# Side-chain swaps in a nanobody against UPF0102 protein AXF11_02725

Target, UPF0102 protein AXF11_02725: MGKLRNNREIGFKYEEIAKKYLILRGLTYVESNFSSRYGEIDLIFKDVKNGEMLVFVEVKYRKNDFFGKAIEMVTKEKQNKILATSQVYILKNKWNSGIRYDIIGIDSFSNNIRWIKNAF

Starting nanobody, numbered sequentially rather than by an antibody scheme: QLQLVESGGGLVQAGGSLRLSCTASGSTLGMGWFRQGPGKEREFVAYIILIYPSIYYADSVKGRFTISRDNAKNTLYLQMNSLKSEDTAVYYCAAITDGRYRREVWGKGTRVTVSS

Predicted complex (target, then binder):
Amino acid sequence: MGKLRNNREIGFKYEEIAKKYLILRGLTYVESNFSSRYGEIDLIFKDVKNGEMLVFVEVKYRKNDFFGKAIEMVTKEKQNKILATSQVYILKNKWNSGIRYDIIGIDSFSNNIRWIKNAF
Amino acid sequence: QLQLVESGGGLVQAGGSLRLSCTASGSTLGMGWFRQGPGKEREFVAYIILIYPSIYYADSVKGRFTISRDNAKNTLYLQMNSLKSEDTAVYYCAAITDGRYRREVWGKGTRVTVSS
């Protein structure tokens, strides 16, 4: 088993956990780690219920979750980067239906997962 | 519901200029122009991301078209210079809404005809 070396490698582990969790809960996986000059989007899914929505997912984890909720871990600055990056994605992919922004929070102590739909 | 109203289309000779306008009834995260020529699929022309003001152009219009916005009027403009017959199309304004239920919204379009 490979050793996780840095925050990016640790983040990838939790992105895979979040991906599997969302697939099991009925979302259709599209892609991971879409980048623009503004930032990155961790996971992109479709929710085919309710008219097919494009779902942009931010994955957050903490070693100590005593001081915050998952939504409070995504700053306004990070939200704006995700909002801008998602528009680059939509432009490239001709999306014309609903979109939403979800947060998956993972408590690294317990591995408890919180899914906050339409978080911002 | 966000409404987009385009204007400024018309008949123009090749090499000429035309300016399109699109007024939005509410706040948007981004706005842009798309076009559909006769017998063709709709294609991207120009777009502004409003959060971090950034402008994107299709390769076919770079250097000839300029997109801009008057934030006070919620109005998007497309200045089209050095027009070619290939620019003949219905031009559509599109925007991403800024609210709880985000989505892409389209105007009804304005026709541009470039005669040779």

All structures and changes in binding described here are predictions, not measurements.

## Trial 1

Problem: The binder's Ser54 and Tyr56 both hydrogen-bond to target Tyr38, and Tyr56 also rests on target Leu91. What follows from swapping serine 54 to glycine and tyrosine 56 to proline?

Solution: The pair is predicted to be very harmful, so the starting design remains the reference. No reliable pose emerges. Either swap may unsettle the backbone, besides removing a hydroxyl.

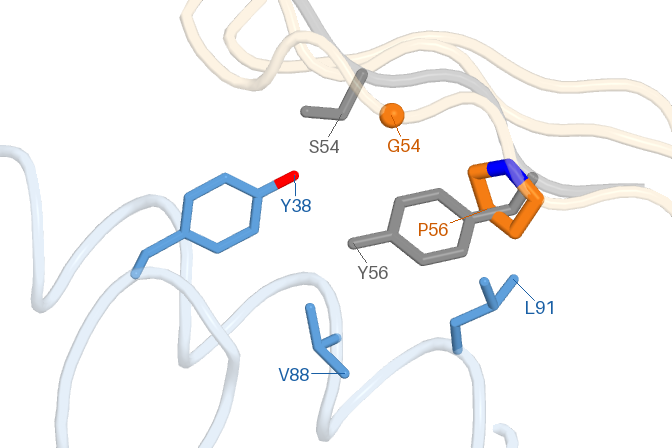
Serine 54 to glycine and tyrosine 56 to proline, overlaid on the reference pose, with old side chains gray, new ones orange and target Tyr38, Val88 and Leu91 blue. Only one of the repeated predictions is pictured each time, with dashes for its possible hydrogen bonds; the text goes by what most predictions agree on, which may be fewer bonds.

## Trial 2

Problem: Binder Arg102 touches target Leu83 and Ile99 and hydrogen-bonds to the backbones of Ile99 and Phe120. How does arginine 102 to lysine fare?

Solution: This better predicted binder becomes the reference. Lys102 keeps the backbone pairing with Ile99, loses the Phe120 bond and lies against target Leu83 and Tyr101. Its slimmer chain may fit these nonpolar neighbours better.

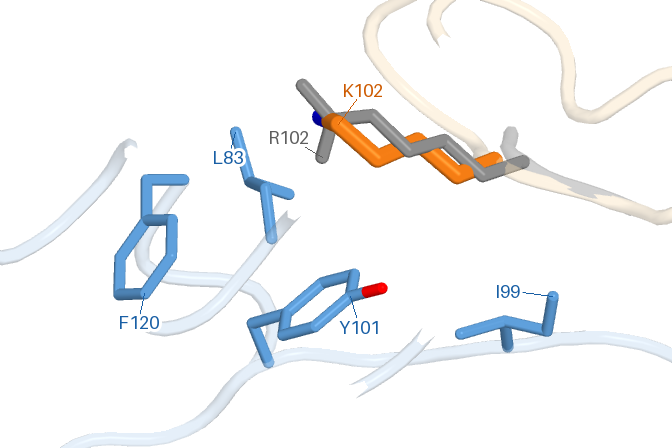
Arginine 102 to lysine, with target Leu83, Ile99, Tyr101 and Phe120.

## Trial 3

Problem: Binder Ile49 nestles against target Tyr38, Ala84 and Gln87. What does isoleucine 49 to valine do?

Solution: The variant is a far poorer predicted binder, with no dependable pose. Valine is only one carbon smaller, suggesting that this spot needs precise filling.

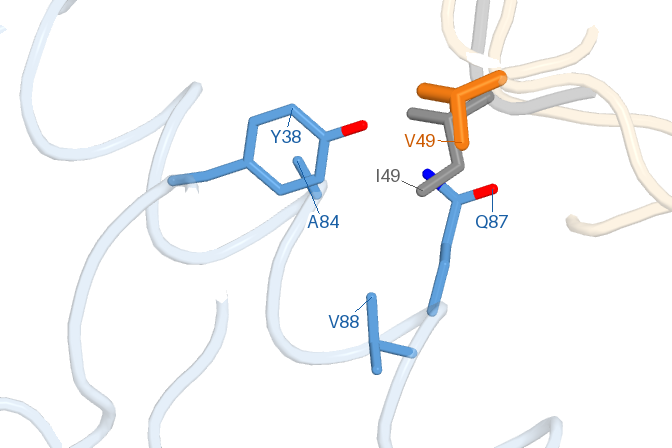
Isoleucine 49 to valine, overlaid on the reference pose beside target Tyr38, Ala84 and Gln87.

## Trial 4

Problem: The backbone of binder Leu29 hydrogen-bonds to target Gln87, while binder Ser54 bonds to target Arg37 and Tyr38. What about leucine 29 to phenylalanine with serine 54 to isoleucine?

Solution: Together they are predicted to be very harmful. The binder cannot be placed with confidence; either bulkier side chain might crowd the interface.

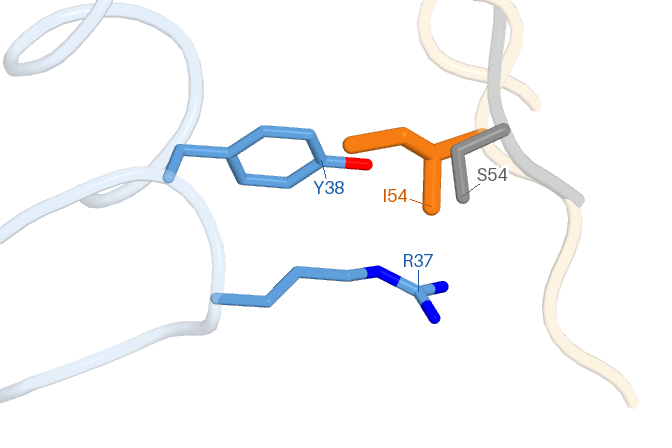
Serine 54 to isoleucine, overlaid on the reference pose beside target Arg37 and Tyr38.

## Trial 5

Problem: Binder Arg100 hydrogen-bonds through its backbone to target Asn118, and binder Glu104 grazes target Ile90, Trp95, Asn96, Ser97 and Ile99. How do arginine 100 to serine and glutamate 104 to methionine fare?

Solution: The swaps are predicted to be helpful, and both enter the reference. Ser100 keeps the backbone bond, Met104 settles against Asn96, and binder Lys102 gains a bond to target Phe120's backbone. Uncharged methionine may suit this partly nonpolar patch, though neither swap is tested alone.

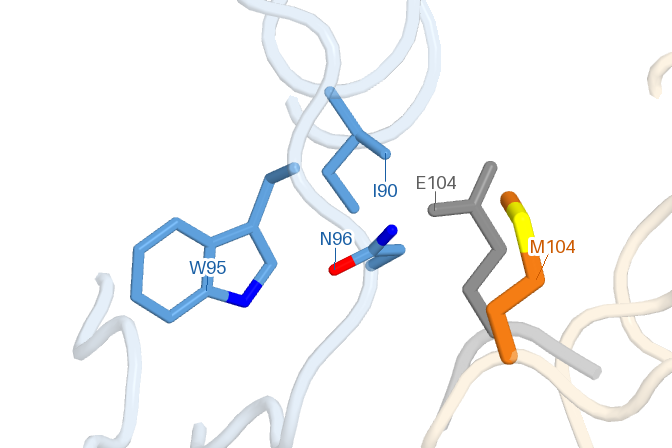
Glutamate 104 to methionine, with target Ile90, Trp95 and Asn96.

## Trial 6

Problem: Binder Tyr47 hydrogen-bonds to target Gln87 and presses against both Gln87 and Leu91. What comes of tyrosine 47 to serine?

Solution: It gives a poorer predicted binder. Ser47 still bonds to Gln87, but the pose shifts: binder Phe44 moves from target Leu91 to Tyr38, and binder Leu29 loses its Gln87 bond. The ring probably helps hold the binder's orientation.

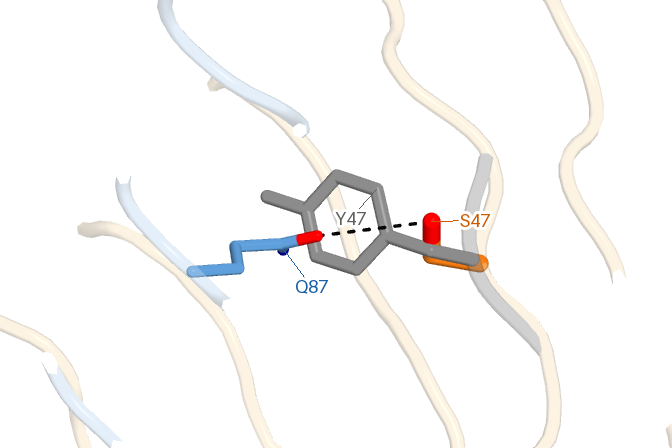
Tyrosine 47 to serine near target Gln87, with the reference overlaid on the new pose.

## Trial 7

Problem: Binder Tyr47 contacts target Gln87 and Leu91, and binder Ser54 bonds to target Arg37 and Tyr38. What happens with tyrosine 47 to lysine and serine 54 to glycine?

Solution: This combination is predicted to be very harmful. No trustworthy pose remains, perhaps because ring packing and hydroxyl bonds are removed together.

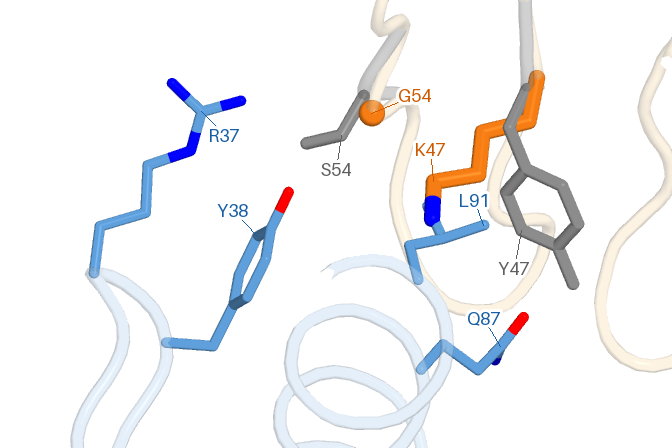
Tyrosine 47 to lysine and serine 54 to glycine, overlaid on the reference pose beside target Arg37, Tyr38, Gln87 and Leu91.

## Trial 8

Problem: Binder Ile49 touches target Ala84 and Gln87, while binder Tyr52 spans target Tyr38, Asn80, Lys81 and Ala84. How do isoleucine 49 to glutamine and tyrosine 52 to lysine perform?

Solution: The result is a much poorer predicted binder. Gln49 keeps both contacts, but Lys52 reaches only Tyr38 and Ala84, and binder Ile51 leaves target Leu83. Burying a polar amide or placing positive charge near Lys81 could be responsible.

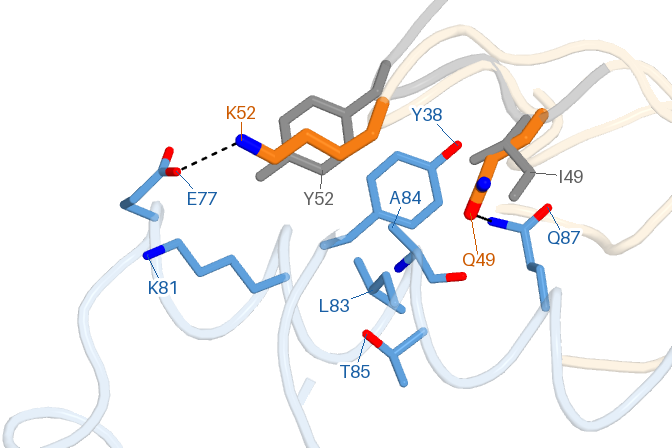
Isoleucine 49 to glutamine and tyrosine 52 to lysine, with target Tyr38, Lys81, Ala84 and Gln87.

## Trial 9

Problem: Binder Gly30 only brushes target Gln87, whereas binder Tyr47 engages target Gln87 and Leu91. What do glycine 30 to asparagine and tyrosine 47 to valine do?

Solution: They are predicted to be harmful. Asn30 hydrogen-bonds to Gln87, but Val47 hardly reaches it. The pose shifts as in trial 6, again hinting at the missing ring.

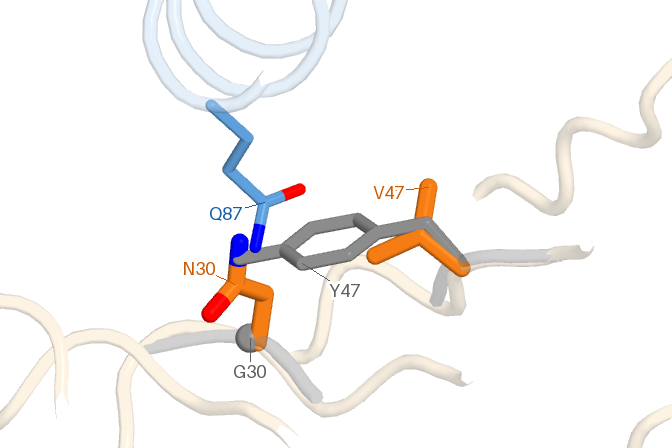
Glycine 30 to asparagine and tyrosine 47 to valine near target Gln87, with the reference overlaid on the new pose.

## Trial 10

Problem: Binder Tyr52 covers target Tyr38, Asn80, Lys81 and Ala84, and binder Arg103 skims target Ser97, Gly98 and Ile99. What about tyrosine 52 to asparagine with arginine 103 to leucine?

Solution: A poorer predicted binder results. Asn52 just grazes Tyr38, as Leu103 does Gly98. Losing the broad aromatic surface against the helix is the likelier cause.

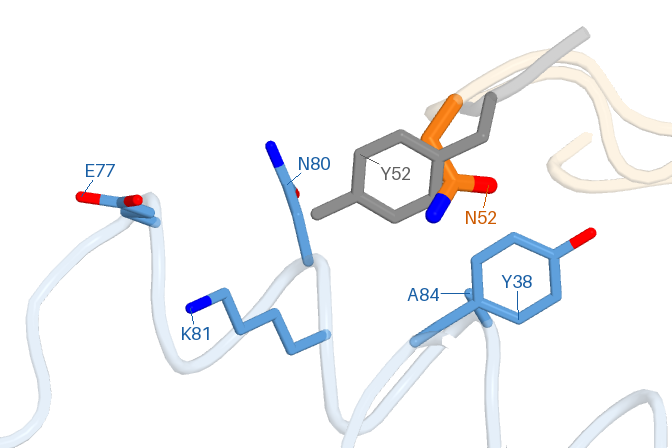
Tyrosine 52 to asparagine, with target Tyr38, Asn80, Lys81 and Ala84.

## Trial 11

Problem: Binder Ser54 hydrogen-bonds to target Arg37 and Tyr38, and binder Tyr56 also bonds to Tyr38. What follows from serine 54 to glutamate and tyrosine 56 to valine?

Solution: The pair is predicted to be harmless but no better, so the reference stands. Glu54 lies against both target residues and forms a salt bridge with Arg37, which may offset Val56's lack of steady contact.

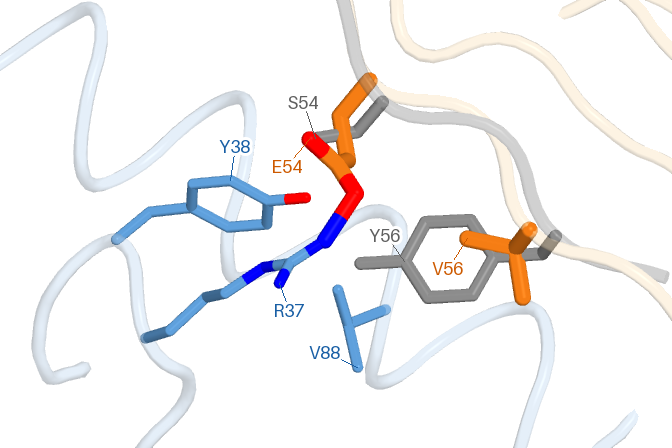
Serine 54 to glutamate and tyrosine 56 to valine, with target Arg37, Tyr38 and Val88.

## Trial 12

Problem: Binder Arg103 lightly touches target Ser97, Gly98 and Ile99. What does reversing its charge, arginine 103 to glutamate, do?

Solution: The swap is predicted to be neutral and is not kept. Glu103 makes the same faint contacts, suggesting that charge matters little here.

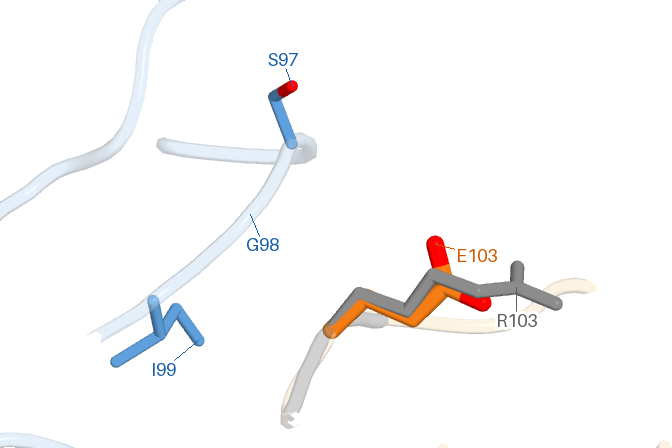
Arginine 103 to glutamate, with target Ser97, Gly98 and Ile99.

## Trial 13

Problem: Binder Lys102 lies against target Leu83 and Tyr101 and bonds to the backbones of Ile99 and Phe120. How does lysine 102 to tyrosine fare?

Solution: Tyrosine is predicted to be harmful. It hydrogen-bonds to target Lys76 and touches Leu83, Tyr101 and Phe120, but both earlier bonds vanish, as does binder Ser100's bond to target Asn118. The ring may pry the two backbones apart.

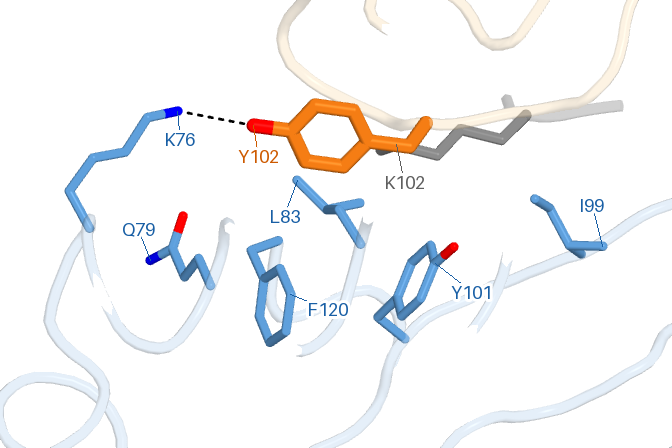
Lysine 102 to tyrosine, with target Lys76, Leu83, Ile99, Tyr101 and Phe120.

## Trial 14

Problem: Binder Gly30 grazes target Gln87, while binder Tyr47 bonds to it and covers target Leu91. What happens with glycine 30 to asparagine and tyrosine 47 to histidine?

Solution: This is a far poorer predicted binder. Asn30 bonds to Gln87, but binder Leu29 loses its bond there, and His47 scarcely meets either target residue. The smaller, more polar ring seems an inadequate substitute, although Asn30 may share responsibility.

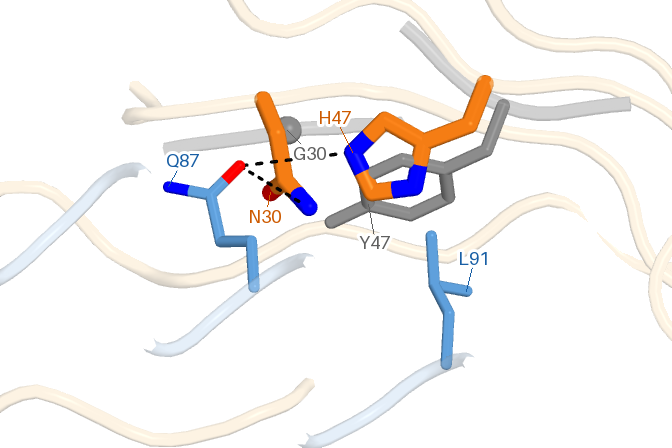
Glycine 30 to asparagine and tyrosine 47 to histidine, with target Gln87 and Leu91.

## Trial 15

Problem: Binder Ile49 sits against Ala84 and Gln87 on the target helix. What comes of isoleucine 49 to serine?

Solution: The swap is predicted to be very harmful. Ser49 hydrogen-bonds to Gln87 but loses the packing, and the binder's bonds to target Arg37 and Phe120 disappear. A polar bond apparently cannot replace a snug hydrophobic fit.

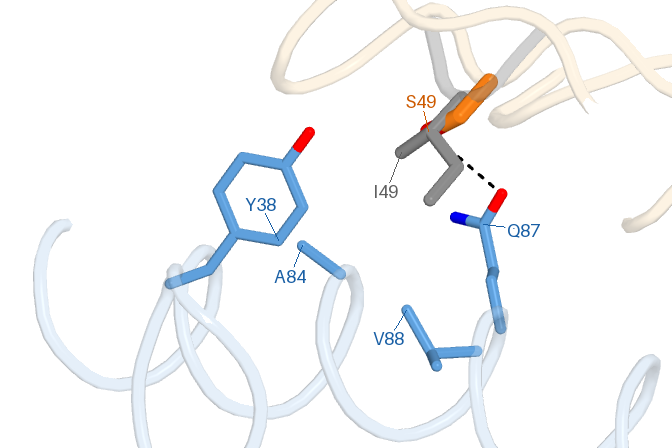
Isoleucine 49 to serine, with target Tyr38, Ala84 and Gln87.

## Trial 16

Problem: Binder Pro53 and Ile55 make no lasting contact with the target. What do proline 53 to glycine and isoleucine 55 to threonine do?

Solution: They yield a better predicted binder, which becomes the reference. Neither new residue steadily touches the target, and binder Ser54 loses its bond to target Arg37, so the contacts do not explain the gain.

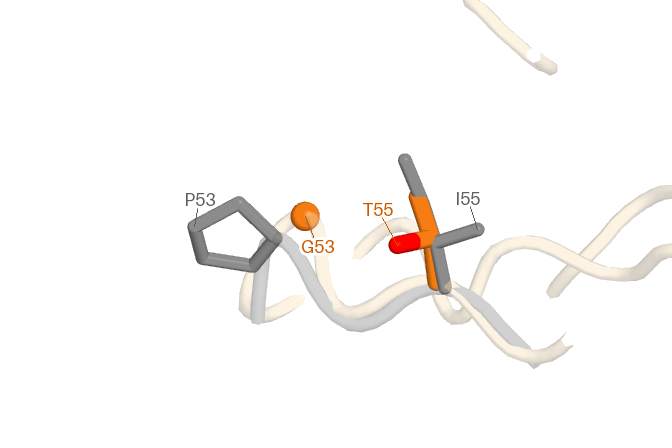
Proline 53 to glycine and isoleucine 55 to threonine, with no target residue near enough to draw.

## Trial 17

Problem: Binder Leu29 now leans on target Leu83 while its backbone bonds to target Gln87. How does leucine 29 to asparagine perform?

Solution: Asparagine is predicted to be very harmful. The backbone bond survives, but binder positions 29 and 51 both lose Leu83, and binder Ile96 loses target Ile90. An amide probably suits this hydrophobic cluster poorly.

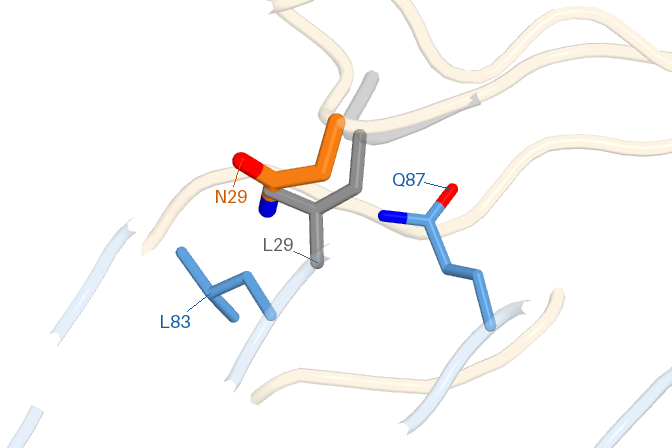
Leucine 29 to asparagine, with target Leu83 and Gln87.

## Trial 18

Problem: Binder Tyr56 hydrogen-bonds to target Tyr38. What about tyrosine 56 to glutamate?

Solution: It is predicted to be harmless, with no gain, and the reference stays. Glu56 keeps the Tyr38 bond and adds a salt bridge to target Arg37, whose benefit may be cancelled by stripping water from the charges.

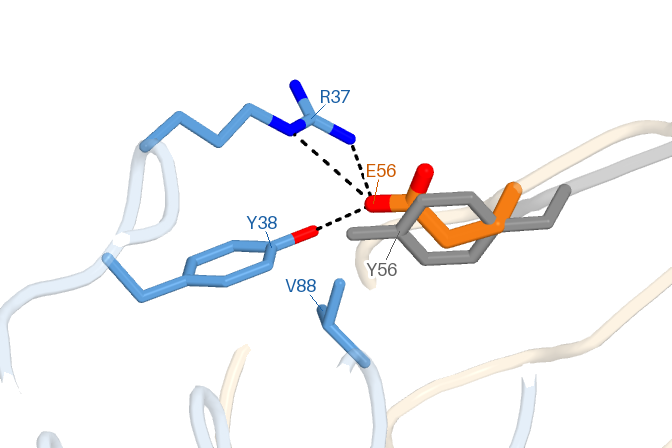
Tyrosine 56 to glutamate, with target Arg37, Tyr38 and Val88.

## Trial 19

Problem: Binder Leu29 and Tyr47 both bond to target Gln87 and touch target Leu83 and Leu91, respectively. What follows from leucine 29 to isoleucine and tyrosine 47 to leucine?

Solution: The variant is a much poorer predicted binder. Ile29 keeps its backbone bond but loses Leu83; Leu47 keeps Leu91 but loses Gln87. Binder Gly30's backbone bond to Gln87 also goes. Hydrophobicity alone seems insufficient, though the swaps' effects cannot be separated.

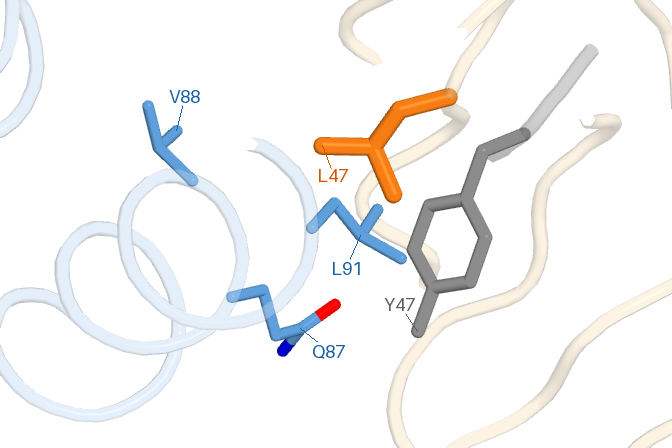
Tyrosine 47 to leucine, with target Gln87, Val88 and Leu91.

## What this target wants

The best design, from trial 16, is a far better predicted binder than the start. It carries proline 53 to glycine, isoleucine 55 to threonine, arginine 100 to serine, arginine 102 to lysine and glutamate 104 to methionine.

Its sequence: QLQLVESGGGLVQAGGSLRLSCTASGSTLGMGWFRQGPGKEREFVAYIILIYGSTYYADSVKGRFTISRDNAKNTLYLQMNSLKSEDTAVYYCAAITDGSYKRMVWGKGTRVTVSS

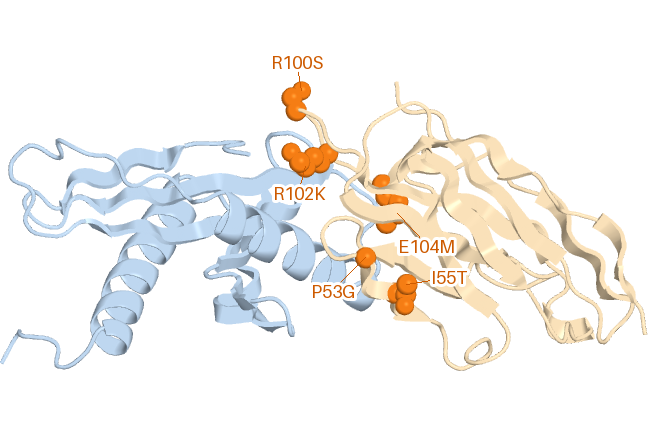
The final complex, with the target pale blue, the binder pale orange and side chains that differ from the start as orange spheres.

The predictions favor a close, largely hydrophobic fit along the target helix from Asn80 to Leu91. On the binder, that means leucine at 29, isoleucine at 49, a broad ring at 52 and tyrosine at 47, which supplies both packing and a hydrogen bond to target Gln87. At binder position 102, they favor a slender lysine that preserves backbone pairing with target Ile99.

Near target Arg37 and Tyr38, they favor a hydrogen-bonding side chain at binder position 54, while binder positions 56 and 103 are more tolerant. They disfavor shrinking Ile49, making Leu29 or Ile49 polar, replacing Tyr47 or Tyr52, and putting a bulky ring at 102, even where a new hydrogen bond comes in exchange.